The starting design was a 77-residue minibinder with three helices, set against a chemokine interleukin-8-like domain-containing protein from catfish (Siluroidei).

Target sequence: MLRKLKNTDATMSNAVAALLVFTALLWNNAQAFSNNAADCCLTTTDTFVPRRIVESYIIQTIESGCPIPATVFITKRNRKLCSPPANDLRYPWVMKLIEYMDNRNSKSKGAQ

Starting binder: GDRRRRRLFFYFFFYFFFNFFFRNFFKFFIQNFTKTPEGRRFVRRIVERYYRRRGRPPPQSITMNDFQDLLLLYLLE

Predicted structure:
Amino acid sequence: MLRKLKNTDATMSNAVAALLVFTALLWNNAQAFSNNAADCCLTTTDTFVPRRIVESYIIQTIESGCPIPATVFITKRNRKLCSPPANDLRYPWVMKLIEYMDNRNSKSKGAQ
Amino acid sequence: GDRRRRRLFFYFFFYFFFNFFFRNFFKFFIQNFTKTPEGRRFVRRIVERYYRRRGRPPPQSITMNDFQDLLLLYLLE
Repeated sequence: MLRKLKNTDATMSNAVAALLVFTALLWNNAQAFSNNAADCCLTTTDTFVPRRIVESYIIQTIESGCPIPATVFITKRNRKLCSPPANDLRYPWVMKLIEYMDNRNSKSKGAQ
Repeated sequence: GDRRRRRLFFYFFFYFFFNFFFRNFFKFFIQNFTKTPEGRRFVRRIVERYYRRRGRPPPQSITMNDFQDLLLLYLLE
């Protein structure tokens, strides 16, 4: 006699457990959204970033849940370069690159 | 057919759940851990050790996702 699995009750129990785990994962993601668990820079470098390779930028702040303030430049090859924050006067090129990109974006996309 | 499909579904579900939970949990932990200078030094030390073993200079900066991927490589060898 072959053992047929009595999967209906086990499947129902597994389905409830999976739903609870899935709900907990969604709740953790909501907290991560609230804490801004985005891909933060953990360190920065003062290496100059050429204008030609930069596609976009993100300002990361401690208020958004990141461990350090920084400017994240995203290259056309989708690489993230961690630069000092724009208000760091030791590295004025960071602010200038941001201004360049803002002007470029306003020109091509109507600056919304 | 049906038994094989059911086993593949459970393996896929477990893999997806583990990968998703693992990445989210470590991201949250690492983010809080790196708020301290000691935590940031630890991260840098691990990164430098990894690249030194491979004969490459370490990257000058690293993101959360980069560090998380590096930790997964350590665990998988």

The binder's first helix lay across target Ala37, Leu42 and Pro67. The stretch from binder Gln60 to Asn65, where a loop entered the third helix, ran alongside target Asp39 to Thr45, making hydrogen bonds through both backbone and side chains. All structures and binding effects here were computed rather than measured, so they may be mistaken. Residues are the binder's unless marked as the target's.

Round 1 tried p.Phe17Leu/p.Phe28Tyr/p.Arg40Ser/p.Phe67Met. Phe17 and Phe28 had no regular partner, while Arg40 leaned on target Ile68 and Phe67 on target Leu42. Predicted affinity decreased, and the starting design was kept. The variant could not be placed reliably, so losing the ring beside target Leu42 was only one possible cause.

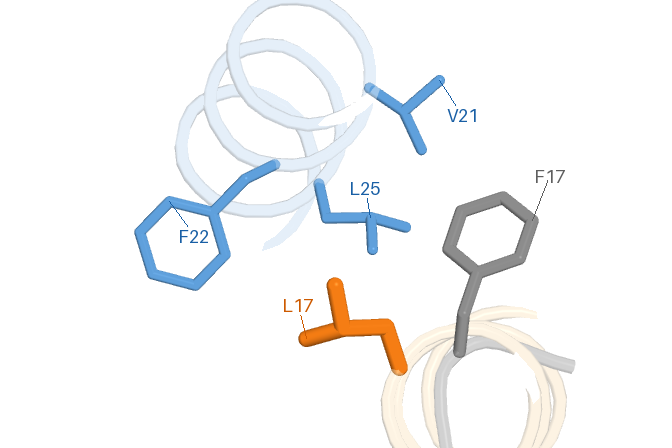
p.Phe17Leu near target Val21, Phe22 and Leu25, with the old side chain gray, the new one orange and target residues blue. In every panel, a dashed line is a polar contact in that particular model; the text goes by what most predictions agree on, which may be fewer bonds.

Round 2 made p.Phe13Tyr/p.Met64Ala. Phe13 had no lasting contact; Met64, in the third helix, rested on target Leu42 and bonded through its backbone to target Asp39 and Cys40. Predicted affinity increased, making this the best design so far. Ala64 kept those interactions, Tyr13 found no steady partner, and Gln31 gained a hydrogen bond to the backbone of target Cys40. A smaller residue at 64 may have let the chains settle together, though neither change was tested alone.

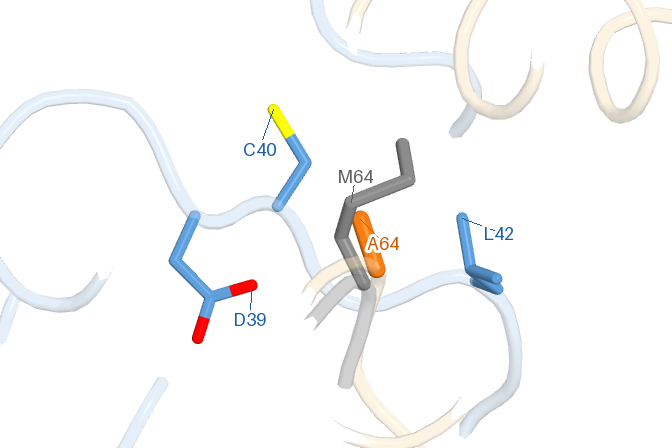
p.Met64Ala with target Asp39, Cys40 and Leu42.

In round 3 came p.Phe12Ile/p.Phe16Met/p.Arg23Leu/p.Val43Glu. Phe16 lay against target Trp27, Val43 in the second helix grazed target Leu42, and the other two had no stable contacts. The result was a decrease in predicted affinity. The binder shifted, Met16 only brushed target Trp27, and Ile30 and Glu43 were both off target Leu42. A charged glutamate probably suited that greasy neighbourhood poorly.

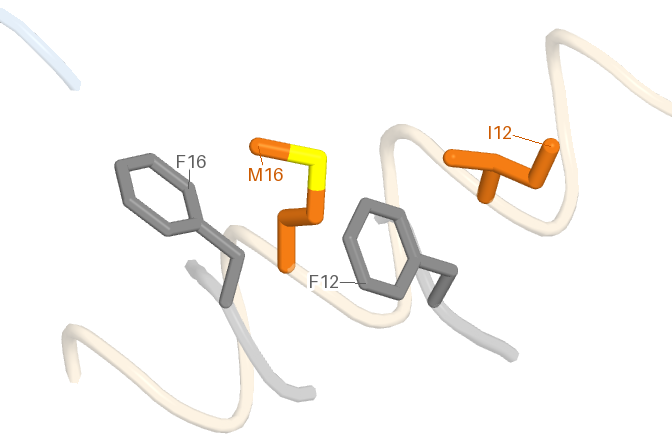
p.Phe16Met and p.Phe12Ile, with no target residue near enough to draw.

Round 4 combined p.Arg23Gln/p.Val43Ser/p.Thr63Asn/p.Asp69Glu. Thr63 hydrogen-bonded to target Asp39 and sat against target Cys41 and Lys80. Val43 was just within reach of target Leu42, and Arg23 and Asp69 were unengaged. Predicted affinity decreased sharply. No trustworthy pose emerged, leaving the cause open, although disturbing Thr63 amid the hydrogen-bonded stretch was a plausible contributor.

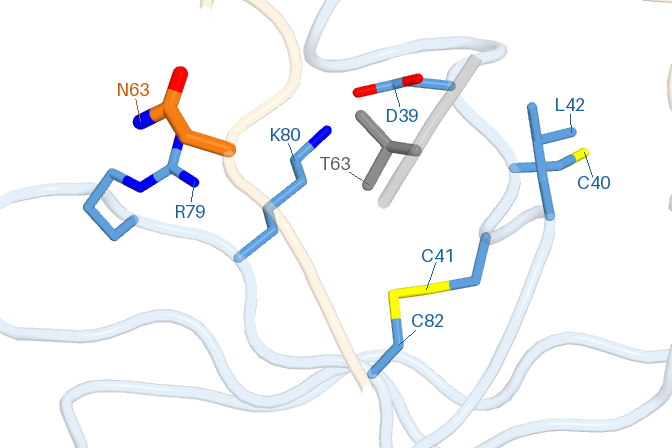
p.Thr63Asn among target Asp39, Cys40, Cys41, Leu42, Arg79, Lys80 and Cys82.

The changes in round 5 were p.Phe12Met/p.Arg23Gln/p.Ala64Val/p.Asn65Met. Positions 12 and 23 had no steady partners, Ala64 held its backbone bonds beside target Leu42, and Asn65 bonded to target Asp39 through both backbone and side chain. Predicted affinity fell. Met65 kept the backbone bond but had no amide to offer the carboxylate. Val64 pressed against target Cys40 while Gln31 lost its bond there and Ile30 left target Leu42, suggesting crowding.

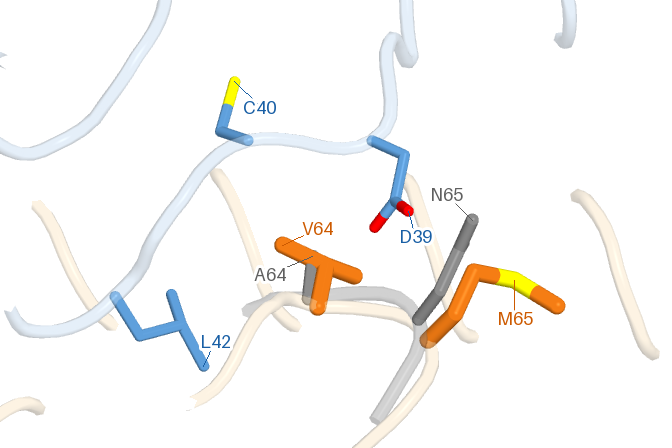
p.Ala64Val and p.Asn65Met with target Asp39, Cys40 and Leu42.

Round 6 stayed within the first helix, with p.Phe12Leu/p.Phe16Leu/p.Asn24Gln/p.Thr34Leu. Phe12 was free, Phe16 touched target Trp27, Asn24 hydrogen-bonded to target Ser34, and Thr34 nestled against target Leu42 and Pro67. This set lowered predicted affinity and gave no dependable placement. Leucine may have been too bulky at 34, but that remained a guess.

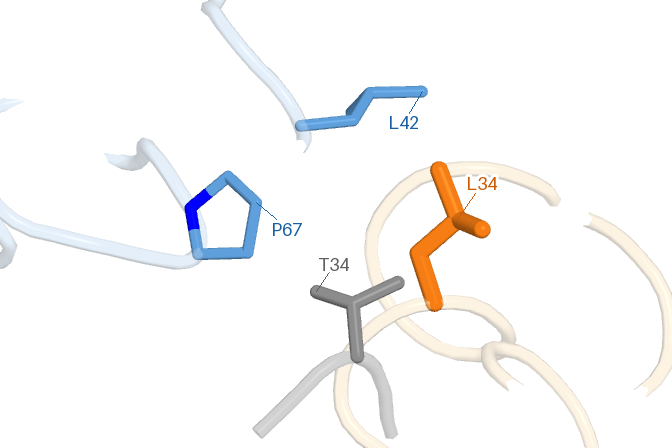
p.Thr34Leu beside target Leu42 and Pro67.

Round 7 introduced p.Phe28Trp/p.Gln31Asn/p.Arg49Glu. Of these, only Gln31 had a steady partner, lying against target Cys40 and bonding to its backbone. Predicted affinity rose, and all three were carried forward. Asn31 stayed beside target Cys40 but bonded to the backbone of target Ala38. Trp28 and Glu49 made no lasting contact, while Asn24, Phe25 and Lys27 settled against target Ser34, Phe33 and Ala37, respectively. The shorter amide perhaps seated the helix better along this loop, even though Arg40 and Ala64 lost some packing.

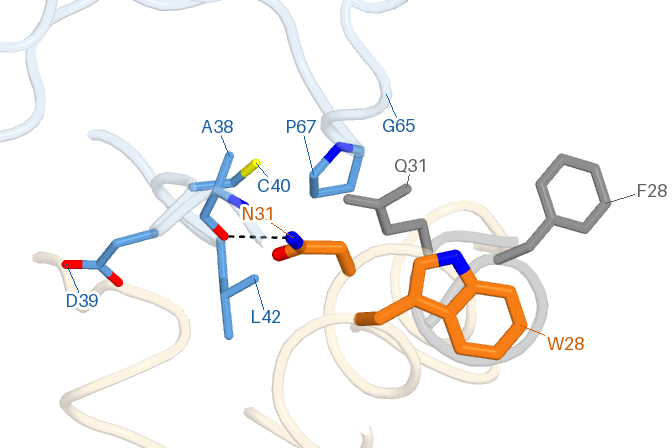
p.Gln31Asn and p.Phe28Trp with target Ala38, Asp39, Cys40, Leu42, Gly65 and Pro67.

For round 8 the changes were p.Phe25Glu/p.Trp28Lys/p.Arg40Gln. Phe25 rested on target Phe33, Trp28 was unengaged, and Arg40 skimmed target Leu42, Pro67 and Ile68. An increase in predicted affinity made this the best design so far. In a shifted pose, Gln40 hydrogen-bonded to the backbone of target Leu42, Val43 closed onto that leucine, and Lys28 lay against target Ala37. Glu25 had no steady partner, and Phe16 and Phe20 left target Trp27. A closer fit around the target loop apparently outweighed the lost aromatic contacts.

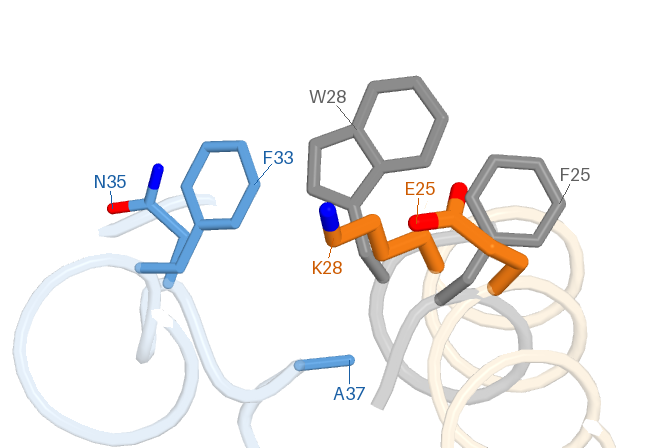
p.Trp28Lys and p.Phe25Glu near target Phe33, Asn35 and Ala37.

Round 9 lengthened two side chains, with p.Asn32Gln/p.Val43Ile. Asn32 had no regular contact, and Val43 sat against target Leu42. Predicted affinity went down. Ile43 still met the leucine and Gln32 stayed free, but the binder moved. The contacts offered no clear explanation, though the extra carbon at 43 may have been awkward to fit.

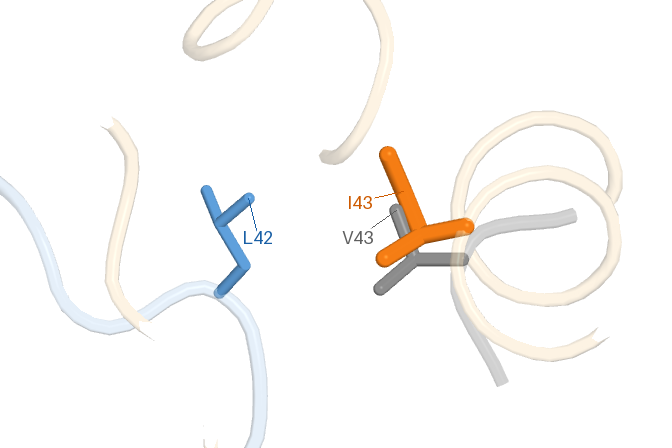
p.Val43Ile against target Leu42.

Round 10 brought p.Lys27Leu/p.Asn32Gln/p.Thr34Ala/p.Gln60Gly. Lys27 lay on target Ala37 and bonded to its backbone, Asn32 was free, Thr34 touched target Leu42 and Pro67, and Gln60 hydrogen-bonded to target Thr45 and Thr47. Predicted affinity increased, and the set was kept. With the pose shifted, Leu27 covered target Ala37, Ala34 retained target Pro67, Gln32 grazed target Gly65, and Gly60 only skirted target Thr43 to Thr45. Hydrogen bonds were lost, so the contacts did not readily explain the gain. Nonpolar packing at 27, less bulk at 34 or a more pliable loop might have compensated.

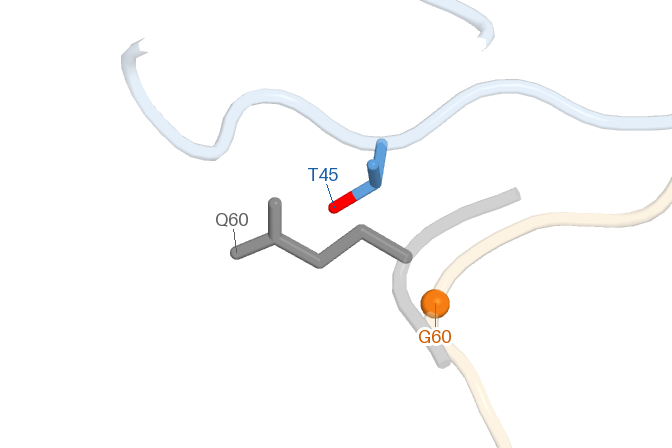
p.Gln60Gly beside target Thr45.

Round 11 tested p.Ala34Leu/p.Lys35Glu/p.Asp66Leu. Ala34 and Lys35 both leaned on target Pro67, and Asp66 formed a salt bridge with target Arg79. There was a large decrease in predicted affinity. The binder adopted a different pose, with Leu34 making only glancing contacts, Glu35 moving to target Ile68 and Pro69, and Leu66 unpartnered. Removing the charge pair and adding bulk at 34, as in round 6, could both have hurt.

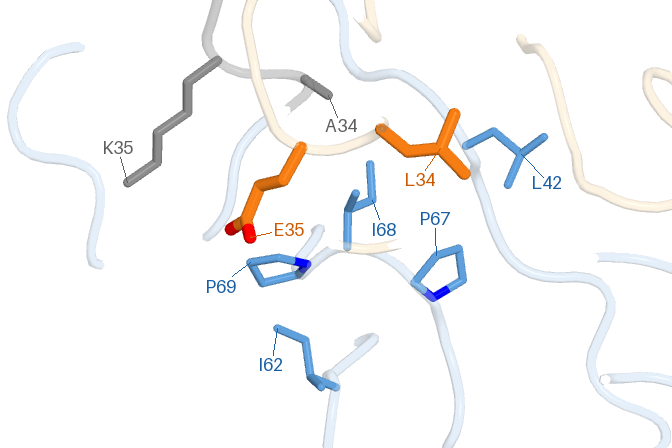
p.Lys35Glu and p.Ala34Leu with target Leu42, Ile62, Pro67, Ile68 and Pro69.

In round 12, the changes were p.Glu25Lys/p.Lys35Ser/p.Ala64Leu. Glu25 brushed target Gln31, Lys35 touched target Pro67, and Ala64 lay against target Leu42, its backbone bonded to target Asp39 and Cys40. Predicted affinity declined. Ser35 and Leu64 preserved their contacts, but the binder shifted, Asn24 lost its bonds to the backbone of target Asn35 and Ala37, and Leu27 left that alanine. As with valine earlier, bulk at 64 may have displaced the first helix.

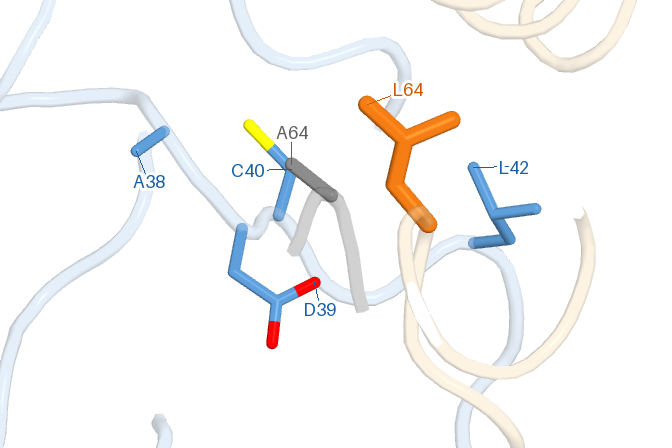
p.Ala64Leu with target Ala38, Asp39, Cys40 and Leu42.

Round 13 applied p.Phe10Tyr/p.Ile62Leu/p.Asn65Leu. Phe10 had no steady partner, the backbone of Ile62 bonded to target Leu42 and Thr43, and Asn65 engaged target Asp39. These changes decreased predicted affinity. Tyr10 stayed free and Leu62 preserved the backbone bonds, whereas Leu65 lost the side-chain bond to the aspartate. Echoing round 5, a hydrophobic residue seemed a poor neighbour for that charge.

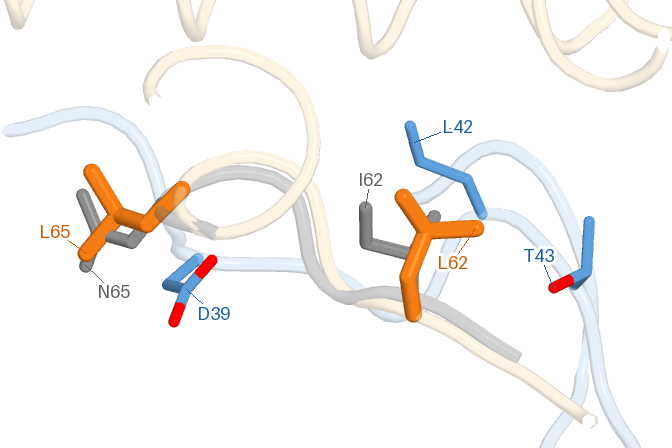
p.Ile62Leu and p.Asn65Leu with target Asp39, Leu42 and Thr43.

Round 14 consisted of p.Phe17Gln/p.Phe21Asp/p.Phe22Ile. Phe17 and Phe21 lay against Leu20 and Ala24 in a target helix, and Phe22 was unengaged. Predicted affinity was essentially unchanged, so the best design so far stayed. Gln17 lost contact, while Asp21 met target Phe33 and Ile22 met target Leu25, suggesting an adaptable patch. Asn65 also lost its side-chain bond to target Asp39, so that bond alone may not explain the earlier decreases.

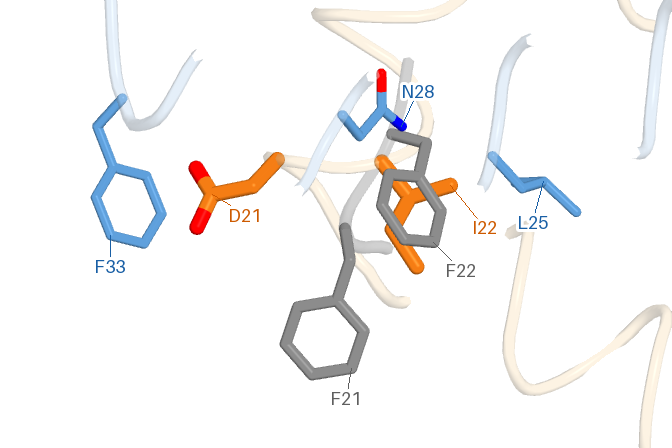
p.Phe21Asp and p.Phe22Ile near target Leu25, Asn28 and Phe33.

Round 15 paired p.Asn24Glu/p.Glu77Gln. Asn24 touched target Asn36 and bonded to the backbone of target Asn35 and Ala37; Glu77, at the chain's end, had no partner. Predicted affinity held about level, and neither change was adopted. The binder shifted, and Glu24 rested on target Ala37 without those hydrogen bonds, which therefore seemed dispensable.

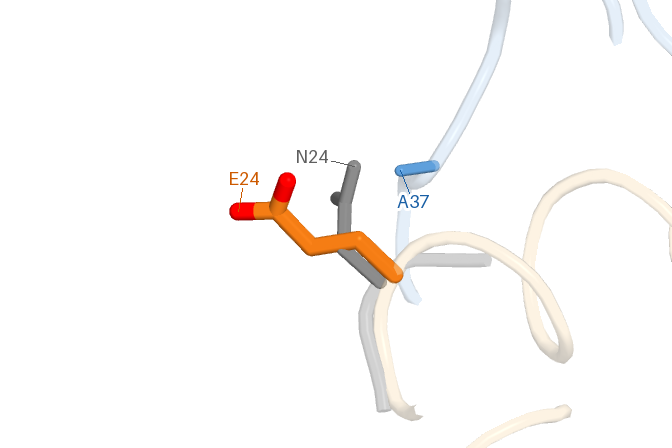
p.Asn24Glu beside target Ala37.

Round 16 used p.Leu27Ser/p.Val43Met. Leu27 covered target Ala37, and Val43 abutted target Leu42. Predicted affinity dropped steeply. Ser27 touched target Ala38 instead, and although Met43 still reached target Leu42, Ala64 no longer did. Asn24 also lost its bond to target Ala37. Serine probably lacked the hydrocarbon reach of lysine or leucine, and methionine may have crowded its site, but their effects could not be separated.

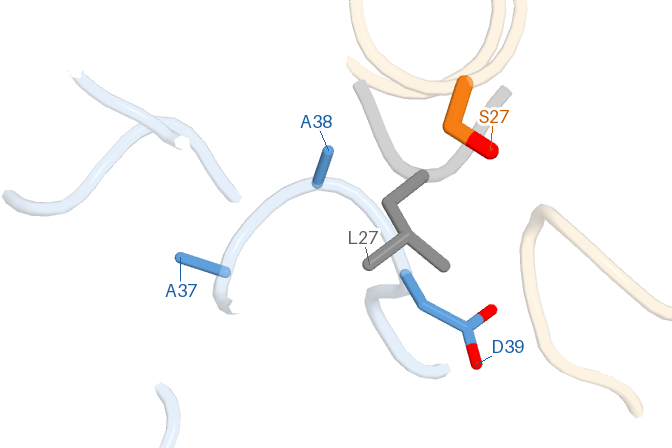
p.Leu27Ser with target Ala37, Ala38 and Asp39.

The best design overall came from round 10 and also carried the changes from rounds 2, 7 and 8, apart from Trp28, which had become lysine. Its predicted affinity was far higher than at the start, and its interface was modelled with confidence.

Final binder: GDRRRRRLFFYFYFYFFFNFFFRNEFLKFINQFAKTPEGQRFVRRIVEEYYRRRGRPPPGSITANDFQDLLLLYLLE

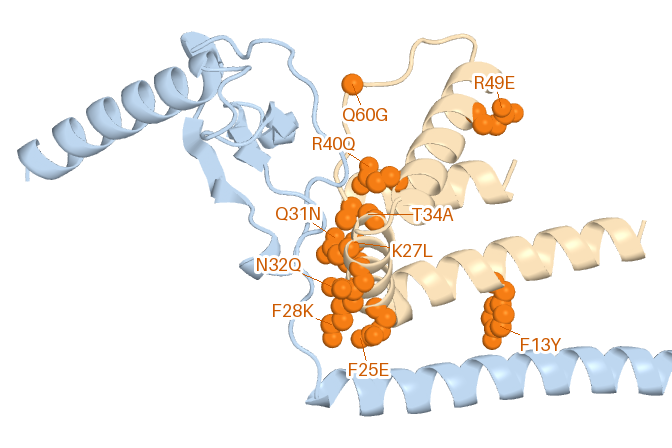
The final complex, with the target pale blue, the binder pale orange and side chains that differ from the start as orange spheres.

The predictions favored a close fit along target Ala37 to Thr43. Backbone hydrogen bonds from binder positions 62, 64 and 65 carried one side, with a small alanine at 64, threonine at 63, a polar asparagine at 65 facing target Asp39, and Asp66 paired with target Arg79. Nonpolar Ile30, Val43 and Phe67 surrounded target Leu42, while the amides of Asn31 and Gln40 reached the target's backbone. Leu27 and Lys28 supplied hydrocarbon against target Ala37, and a compact Ala34 sat with Lys35 against target Pro67.

Since changes always came in groups, these preferences remained inferences. The predictions argued against leucine at 34, enlarging Ala64, hydrophobic residues at 65 or 66, serine at 27, and every replacement tried for Val43. Positions 17, 21, 22 and 24 appeared more forgiving.